The target is the bacterial phosphocarrier protein HPr.

Target sequence: MRTAKATVADPVGFHLRAAGRIVKLAKTFASDVTVRFSGRSANAKSIMGLASLAADHGSVVELEVAGPDEVAATEALIHLIEVELAHNEKQEG

Starting minibinder sequence: NNEDMSPEEIIEFLERTYRKLVKQYKQEVEKVKKSGKKSKKAKKELIEILDELKEIMEKEFKKEMKEAKKALKKQQ

Predicted complex (target, then binder):
């Protein structure tokens, strides 16, 4: 099992499109992915779950990743959450 | 804290979350339709992605609501 923290870069937080991108990426990995924030947790493969965390821009979420590809999954999800989501809003603006 | 929610609280939470996501879906579709920066093809592709997300979240909502209502019925 691998654990890591990620700071939410999306200016709106874990809204529908951000949650959808996270789910799409998480589903490409075999590992189970749990995201924790503010005493709540959610399956990263669930749009409803991620949105329910109400993680805003700048929130620090914790990833718990367990499976055969846990290292790759963790690294990809951190990069998406901290880097790629920051750029999506600007490019579509 | 991490207190477990009652079935009634879970149902209310699911309904509130789903309503919020449907509102976000509608807002995103309108934003795409009003975009002056995107081609007609790019807009169509983005709307298809949003529609897929809406279908996925609706399926999740129905499944989780069914489970929560089952738990409520068992409690009664």
């Amino acid at each position: 099992m691998r654990t890591a923290k990620a700071t939410v870069a999306d200016p709106v937080g874990f809204h529908l499109r951000a949650a959808g991108r996270i789910v799409k990426l998480a589903k490409t990995f075999a590992s189970d992915v749990t995201v924790r924030f503010s005493g709540r947790s959610a399956n990263a493969k669930s749009i409803m779950g991620l949105a329910s965390l109400a993680a805003d821009h700048g929130s620090v979420v914790e990833l718990e990743v367990a499976g055969p590809d846990e290292v790759a999954a963790t690294e990809a999800l951190i990069h998406l959450i901290e880097v790629e989501l920051a750029h999506n809003e600007k490019q579509e603006g | 804290n991490n207190e477990d929610m009652s079935p009634e609280e879970i149902i209310e939470f699911l309904e509130r979350t789903y309503r919020k996501l449907v509102k976000q879906y509608k807002q995103e579709v309108e934003k795409v339709k009003k975009s002056g920066k995107k081609s007609k093809k790019a807009k169509k592709e983005l709307i298809e992605i949003l529609d897929e997300l809406k279908e996925i979240m609706e399926k999740e909502f129905k499944k989780e609501m069914k489970e929560a209502k089952k738990a409520l019925k068992k409690q009664q």

All structures and outcomes here come from a structure prediction model, and real binding may differ.

The first variant carries E60L, in the binder's second helix. E60 lies against HPr S46, I47 and M48, hydrogen bonding to S46 and to the backbone of the other two. The mutation is predicted to destabilize the complex severely, and the starting design remains the incumbent. The model cannot place this variant with confidence. The glutamate probably caps the exposed backbone amides at the start of an HPr helix, which leucine cannot do.

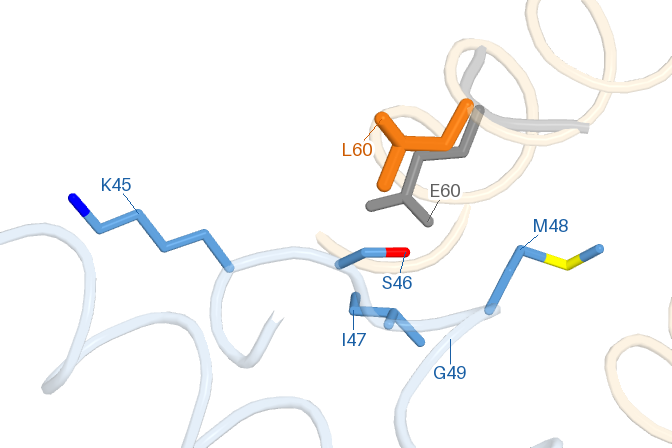
E60L laid onto the incumbent's pose near HPr S46, I47 and M48, with the old side chain gray, the new one orange and target residues blue. Throughout, dashed lines are the polar contacts of just the one model drawn; the discussion ignores those that don't recur across predictions.

E28F, in the binder's first helix, replaces a glutamate that forms a salt bridge with HPr R17. This variant comes out far behind in the prediction. It has no reliable docked position, plausibly because an uncharged ring leaves the arginine without its partner.

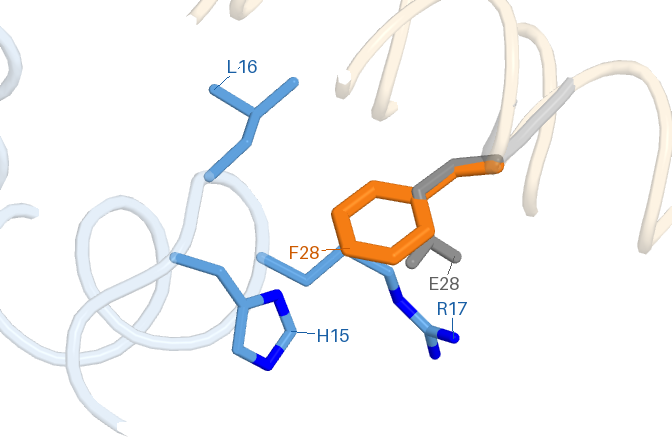
E28F laid onto the incumbent's pose near HPr H15, L16 and R17.

L53F enlarges a second-helix residue that touches HPr L16, G20 and I47. By the model, the variant is more likely to bind, and it becomes the incumbent. The ring keeps L16 and G20 and reaches HPr R17, R21 and K24, though it no longer meets I47. Elsewhere, binder Y25 gains contact with HPr L16, binder E52 with HPr K24, and binder M57 with HPr I47. Because G20 has no side chain, it probably leaves a hollow on the helix that a flat ring covers well.

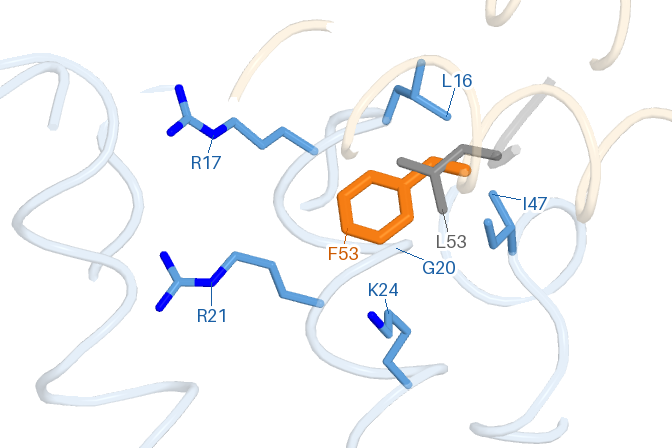
L53F among HPr L16, R17, G20, R21, K24 and I47.

K38I changes a binder loop lysine that has no lasting contact with the target. It comes out behind in the prediction and is dropped. Isoleucine makes no steady contact either. Farther away, binder M57 loses HPr I47 and M48, and binder E60 shifts its packing from I47 to M48. The contacts do not explain how a loop mutation would cause this.

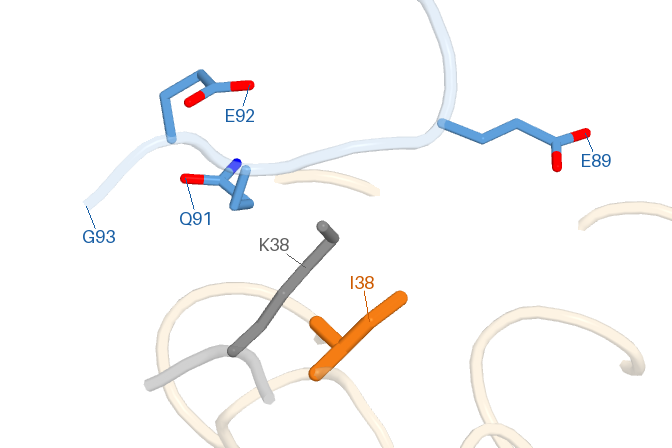
K38I near HPr E89, Q91, E92 and G93.

The next variant combines Y25T and K38F. Binder Y25, in the first helix, rests on HPr L16, while binder K38 has no regular partner. The pair is predicted to destabilize the complex greatly, and the incumbent stays. No dependable pose emerges. Threonine may be too short to cover L16, but the effects of the two mutations cannot be separated.

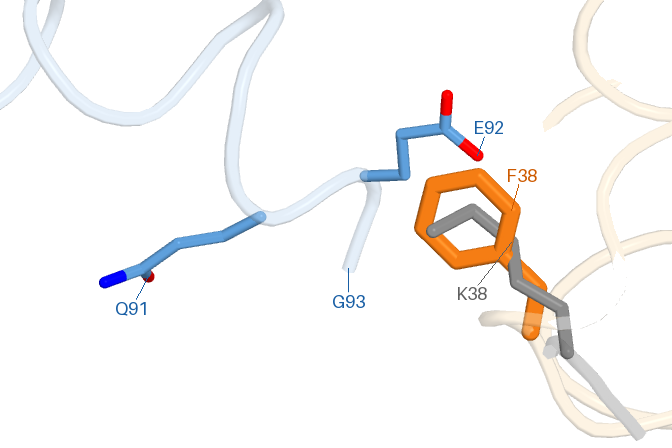
K38F laid onto the incumbent's pose near HPr Q91, E92 and G93.

Y25M changes the same tyrosine on HPr L16, this time alone. The variant is much less likely to bind, by the model. Methionine still touches L16, but binder L21 loses that residue, and binder Q24 loses both HPr H15 and its hydrogen bond to the L16 backbone. New contacts with HPr I47 and M48 do not compensate. The rigid ring may help seat this stretch of the first helix in a way that a flexible chain does not.

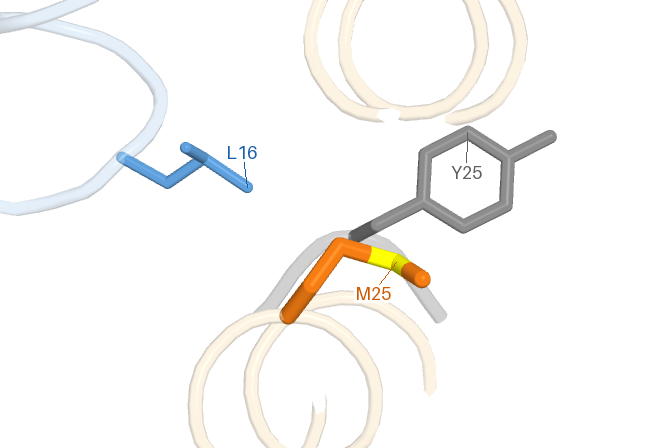
Y25M beside HPr L16.

E52R reverses the charge of a second-helix glutamate that forms a salt bridge with HPr K24. In the prediction it falls far behind the incumbent. The arginine finds no steady partner, and binder F53 also loses touch with K24. Repulsion between the two positive side chains is the likely cause.

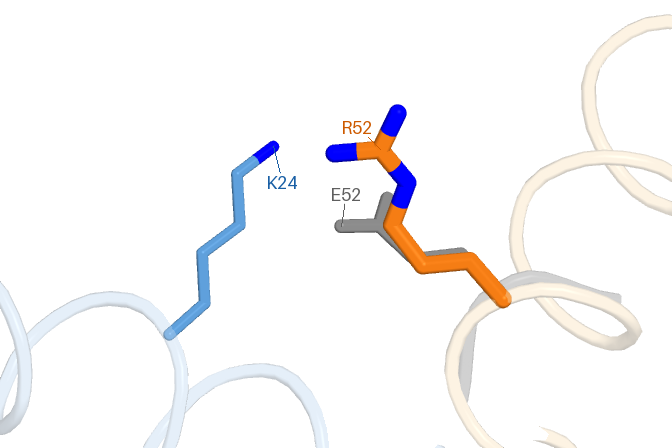
E52R near HPr K24.

I49E puts an acid on the binder's second helix, in place of an isoleucine with no consistent target contact. The mutation is predicted to stabilize the complex and joins L53F in the incumbent. The glutamate lies against HPr R21 and forms a salt bridge with it. This face of HPr is rich in positive charge, which probably lets an acid turn an idle position into a useful one.

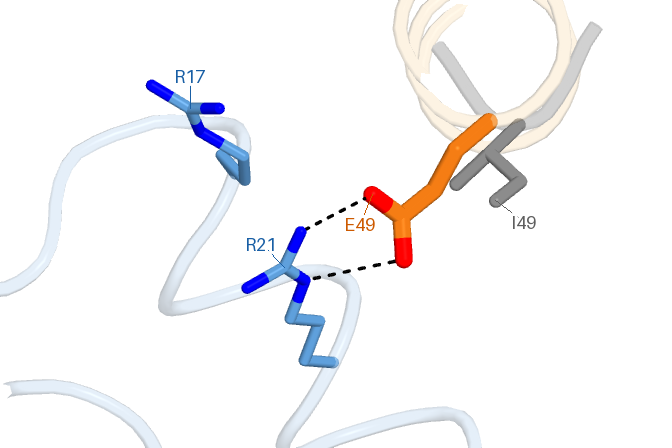
I49E near HPr R17 and R21.

F61M replaces a second-helix ring that leans on HPr M48. The prediction is about level, so F61 is kept. Methionine holds the same contact, although binder M57 loses its own with M48. Either hydrophobic side chain seems adequate here.

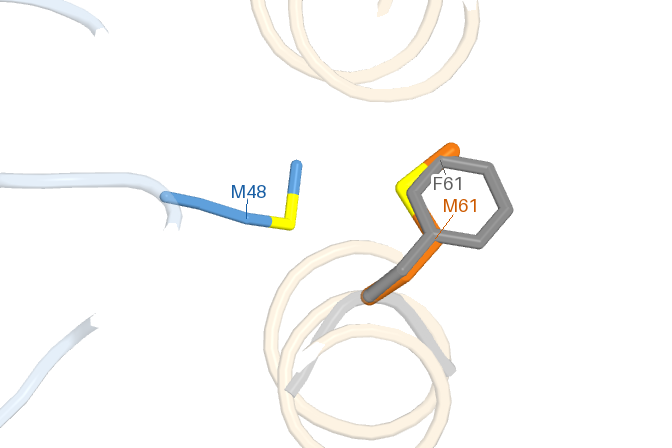
F61M beside HPr M48.

N1S alters the binder's N-terminal residue, which only grazes HPr R40. Predicted stability is essentially unchanged, and the mutation is not carried forward. Serine has no steady contact, suggesting that the terminus contributes little.

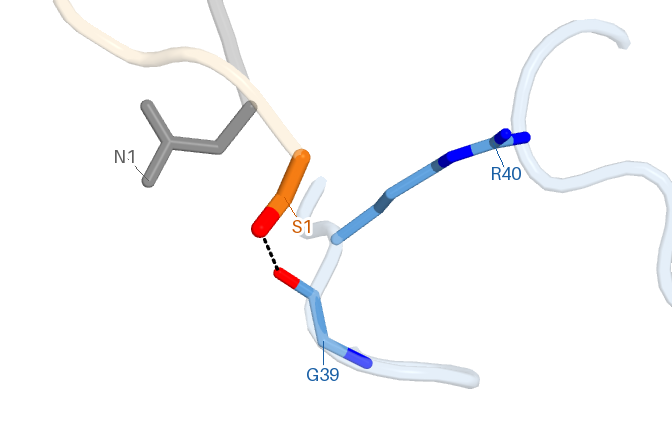
N1S near HPr G39 and R40, with the incumbent laid onto the variant's pose.

M65L changes a second-helix methionine that makes no sustained contact with HPr. By the model, the variant is about as likely to bind as the incumbent, which stays. Leucine also remains clear of the target, so this looks like a conservative exchange outside the interface.

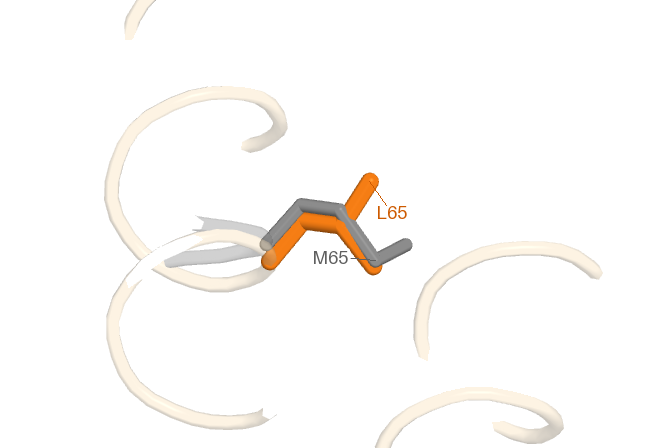
M65L, with no target residue close enough to be drawn.

L21F enlarges a first-helix leucine nestled among HPr L16, M48 and A51. It is predicted to destabilize the complex sharply and is set aside. The ring keeps L16 and A51 but trades M48 for HPr I47, while binder E60 loses its packing against I47. Binder L14 picks up HPr M48, and binder L50 picks up HPr L16. The site may already be filled by leucine, so that extra bulk displaces neighboring contacts.

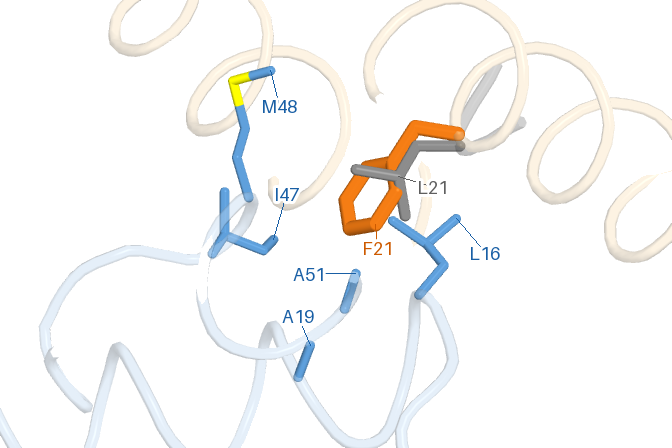
L21F among HPr L16, A19, I47, M48 and A51.

L50S puts a small polar residue in place of a second-helix leucine that lies along HPr R17. The variant comes out roughly even in the prediction, and L50 stays. Serine hydrogen bonds to R17, binder E49 adds a salt bridge to it, and binder E28 bonds to its backbone. These polar gains may simply offset the lost hydrophobic contact.

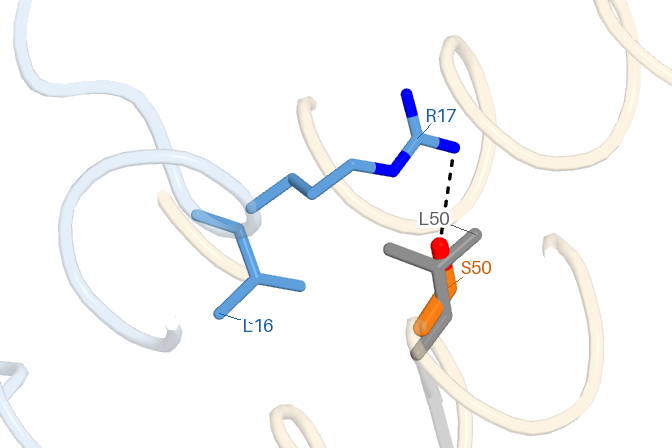
L50S near HPr L16 and R17.

K38L and F53D are made together. Binder K38 has no steady partner, whereas binder F53 covers HPr L16, R17, G20, R21 and K24. The model rates this variant less likely to bind, and neither mutation is kept. L38 touches HPr E92. D53 retains L16 and forms a salt bridge with K24, but gives up the rest of the patch. Binder E49 switches from HPr R21 to R17, and binder E28 loses its bridge to R17. Loss of the ring is a plausible cause, although this variant does not isolate it.

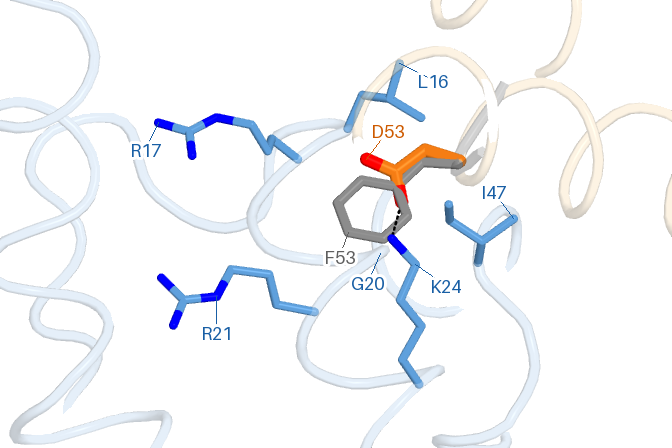
F53D among HPr L16, R17, G20, R21, K24 and I47.

F13L and M57A each shrink a binder side chain. F13, in the first helix, touches HPr S52, and M57, in the second, touches HPr I47 and M48. The pair comes out ahead in the prediction, and both enter the incumbent. L13 keeps S52, while A57 keeps only I47. Binder T17 gains HPr A51 and S52, and binder Y18 gains HPr M48, which binder L21 loses. Less bulk may let the first helix settle closer to the target, but neither mutation can be credited alone.

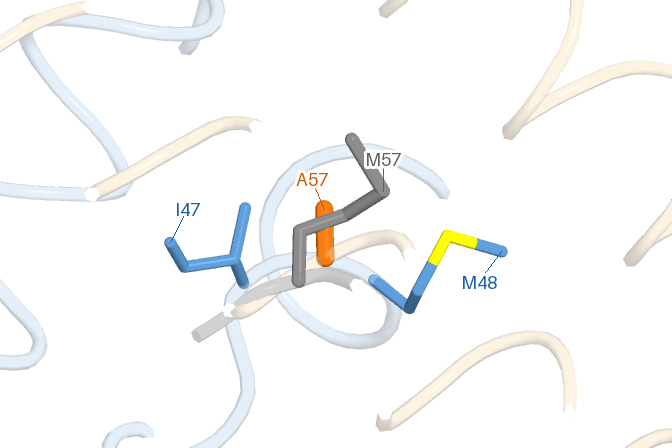
M57A beside HPr I47 and M48.

Q24S is paired with K38L. Binder Q24, in the first helix, touches HPr H15 and hydrogen bonds to the backbone of HPr L16. In the current incumbent, binder K38 bonds to the backbone of HPr E89. The pair neither stabilizes nor destabilizes the predicted complex appreciably, and is not adopted. Serine preserves the glutamine's contacts, and L38 rests against HPr E92 in place of the bond to E89. That bond appears dispensable.

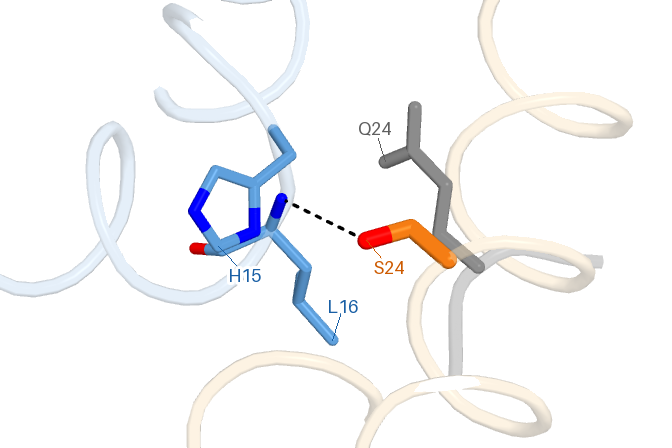
Q24S, from the variant that also carries K38L, near HPr H15 and L16.

Q24S alone shortens the same side chain at HPr H15 and L16, leaving the loop lysine in place. The result is again a near tie in the prediction, so Q24 remains. Serine keeps the bond to the L16 backbone but loses H15, and binder K38 gains contact with HPr E92. Since both serine variants retain the backbone bond, it may matter more than side-chain length.

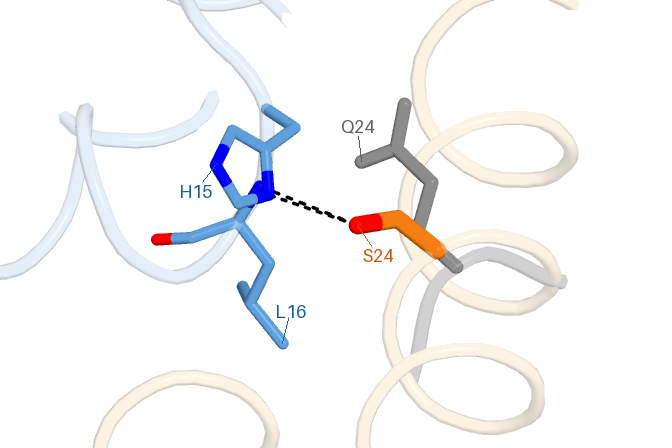
Q24S as a single mutation, near HPr H15 and L16.

F53Y adds a hydroxyl to the binder ring, which in this incumbent spans HPr L16, R17, G20, R21, K24 and I47. The modelled likelihood of binding hardly moves, and phenylalanine stays. Tyrosine keeps all of these contacts except K24. The ring appears to do the work, with no net benefit from the hydroxyl.

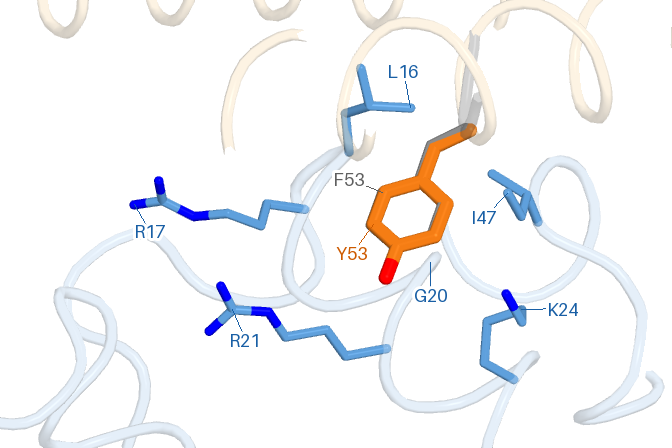
F53Y among HPr L16, R17, G20, R21, K24 and I47.

F53I puts a branched aliphatic side chain in place of that ring, over the same patch around HPr G20. The variant comes out behind in the prediction and is dropped. Isoleucine reaches only HPr L16, G20 and I47, as the original leucine did. Hydrophobicity alone seems insufficient without the breadth to reach HPr R17 and R21.

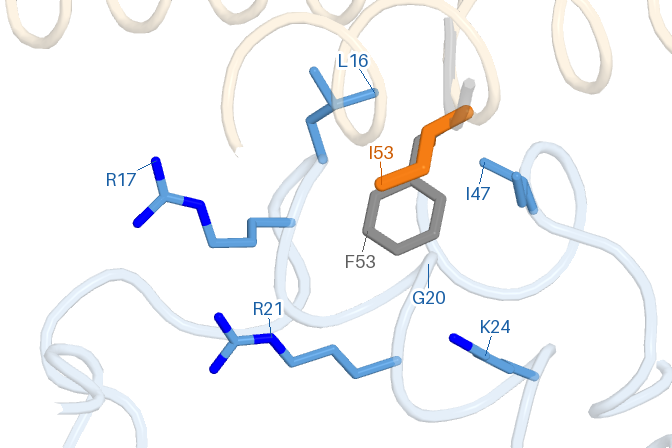
F53I among HPr L16, R17, G20, R21, K24 and I47.

The best design overall carries F13L, I49E, L53F and M57A. It comes out far ahead of the starting design in the prediction, and the model is confident in its interface.

Final sequence: NNEDMSPEEIIELLERTYRKLVKQYKQEVEKVKKSGKKSKKAKKELIEELDEFKEIAEKEFKKEMKEAKKALKKQQ

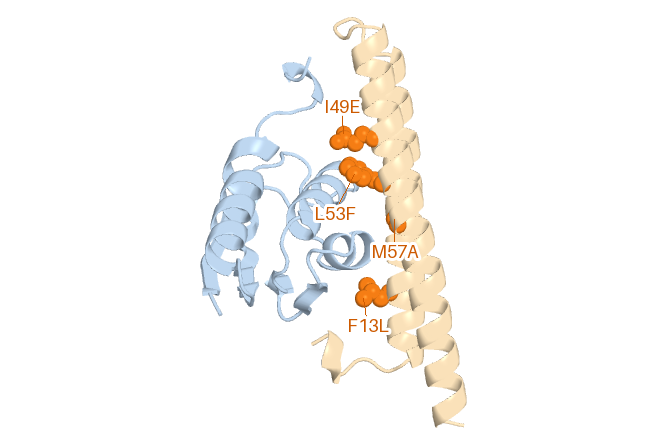
The whole final complex, with HPr pale blue, the binder pale orange and the side chains that differ from the start as orange spheres.

Against HPr, the predictions favor a fitted hydrophobic center bordered by acids. At the center, binder position 53 does best with an aromatic ring, phenylalanine or tyrosine, lying over HPr G20 and its neighbors. Binder Y25 and L21 cover HPr L16, with tyrosine preferred to methionine at 25 and leucine to phenylalanine at 21. Near HPr I47, M48 and S52, the smaller binder residues L13 and A57 are favored as a pair, and binder position 61 accepts phenylalanine or methionine.

At the border, the predictions favor glutamate at binder positions 28, 49 and 52, facing HPr R17, R21 and K24. They also favor it at binder position 60, where it hydrogen bonds to HPr S46 and the backbone of I47 and M48. Binder positions 24 and 50 tolerate serine, which still makes a hydrogen bond, and the mutations tried at 1 and 65 make little difference. The changes to avoid, by the model, are hydrophobic replacements for binder E28 or E60, a positive charge facing HPr K24, extra bulk at binder position 21, isoleucine at binder position 38, and loss of the ring at binder position 25 or 53.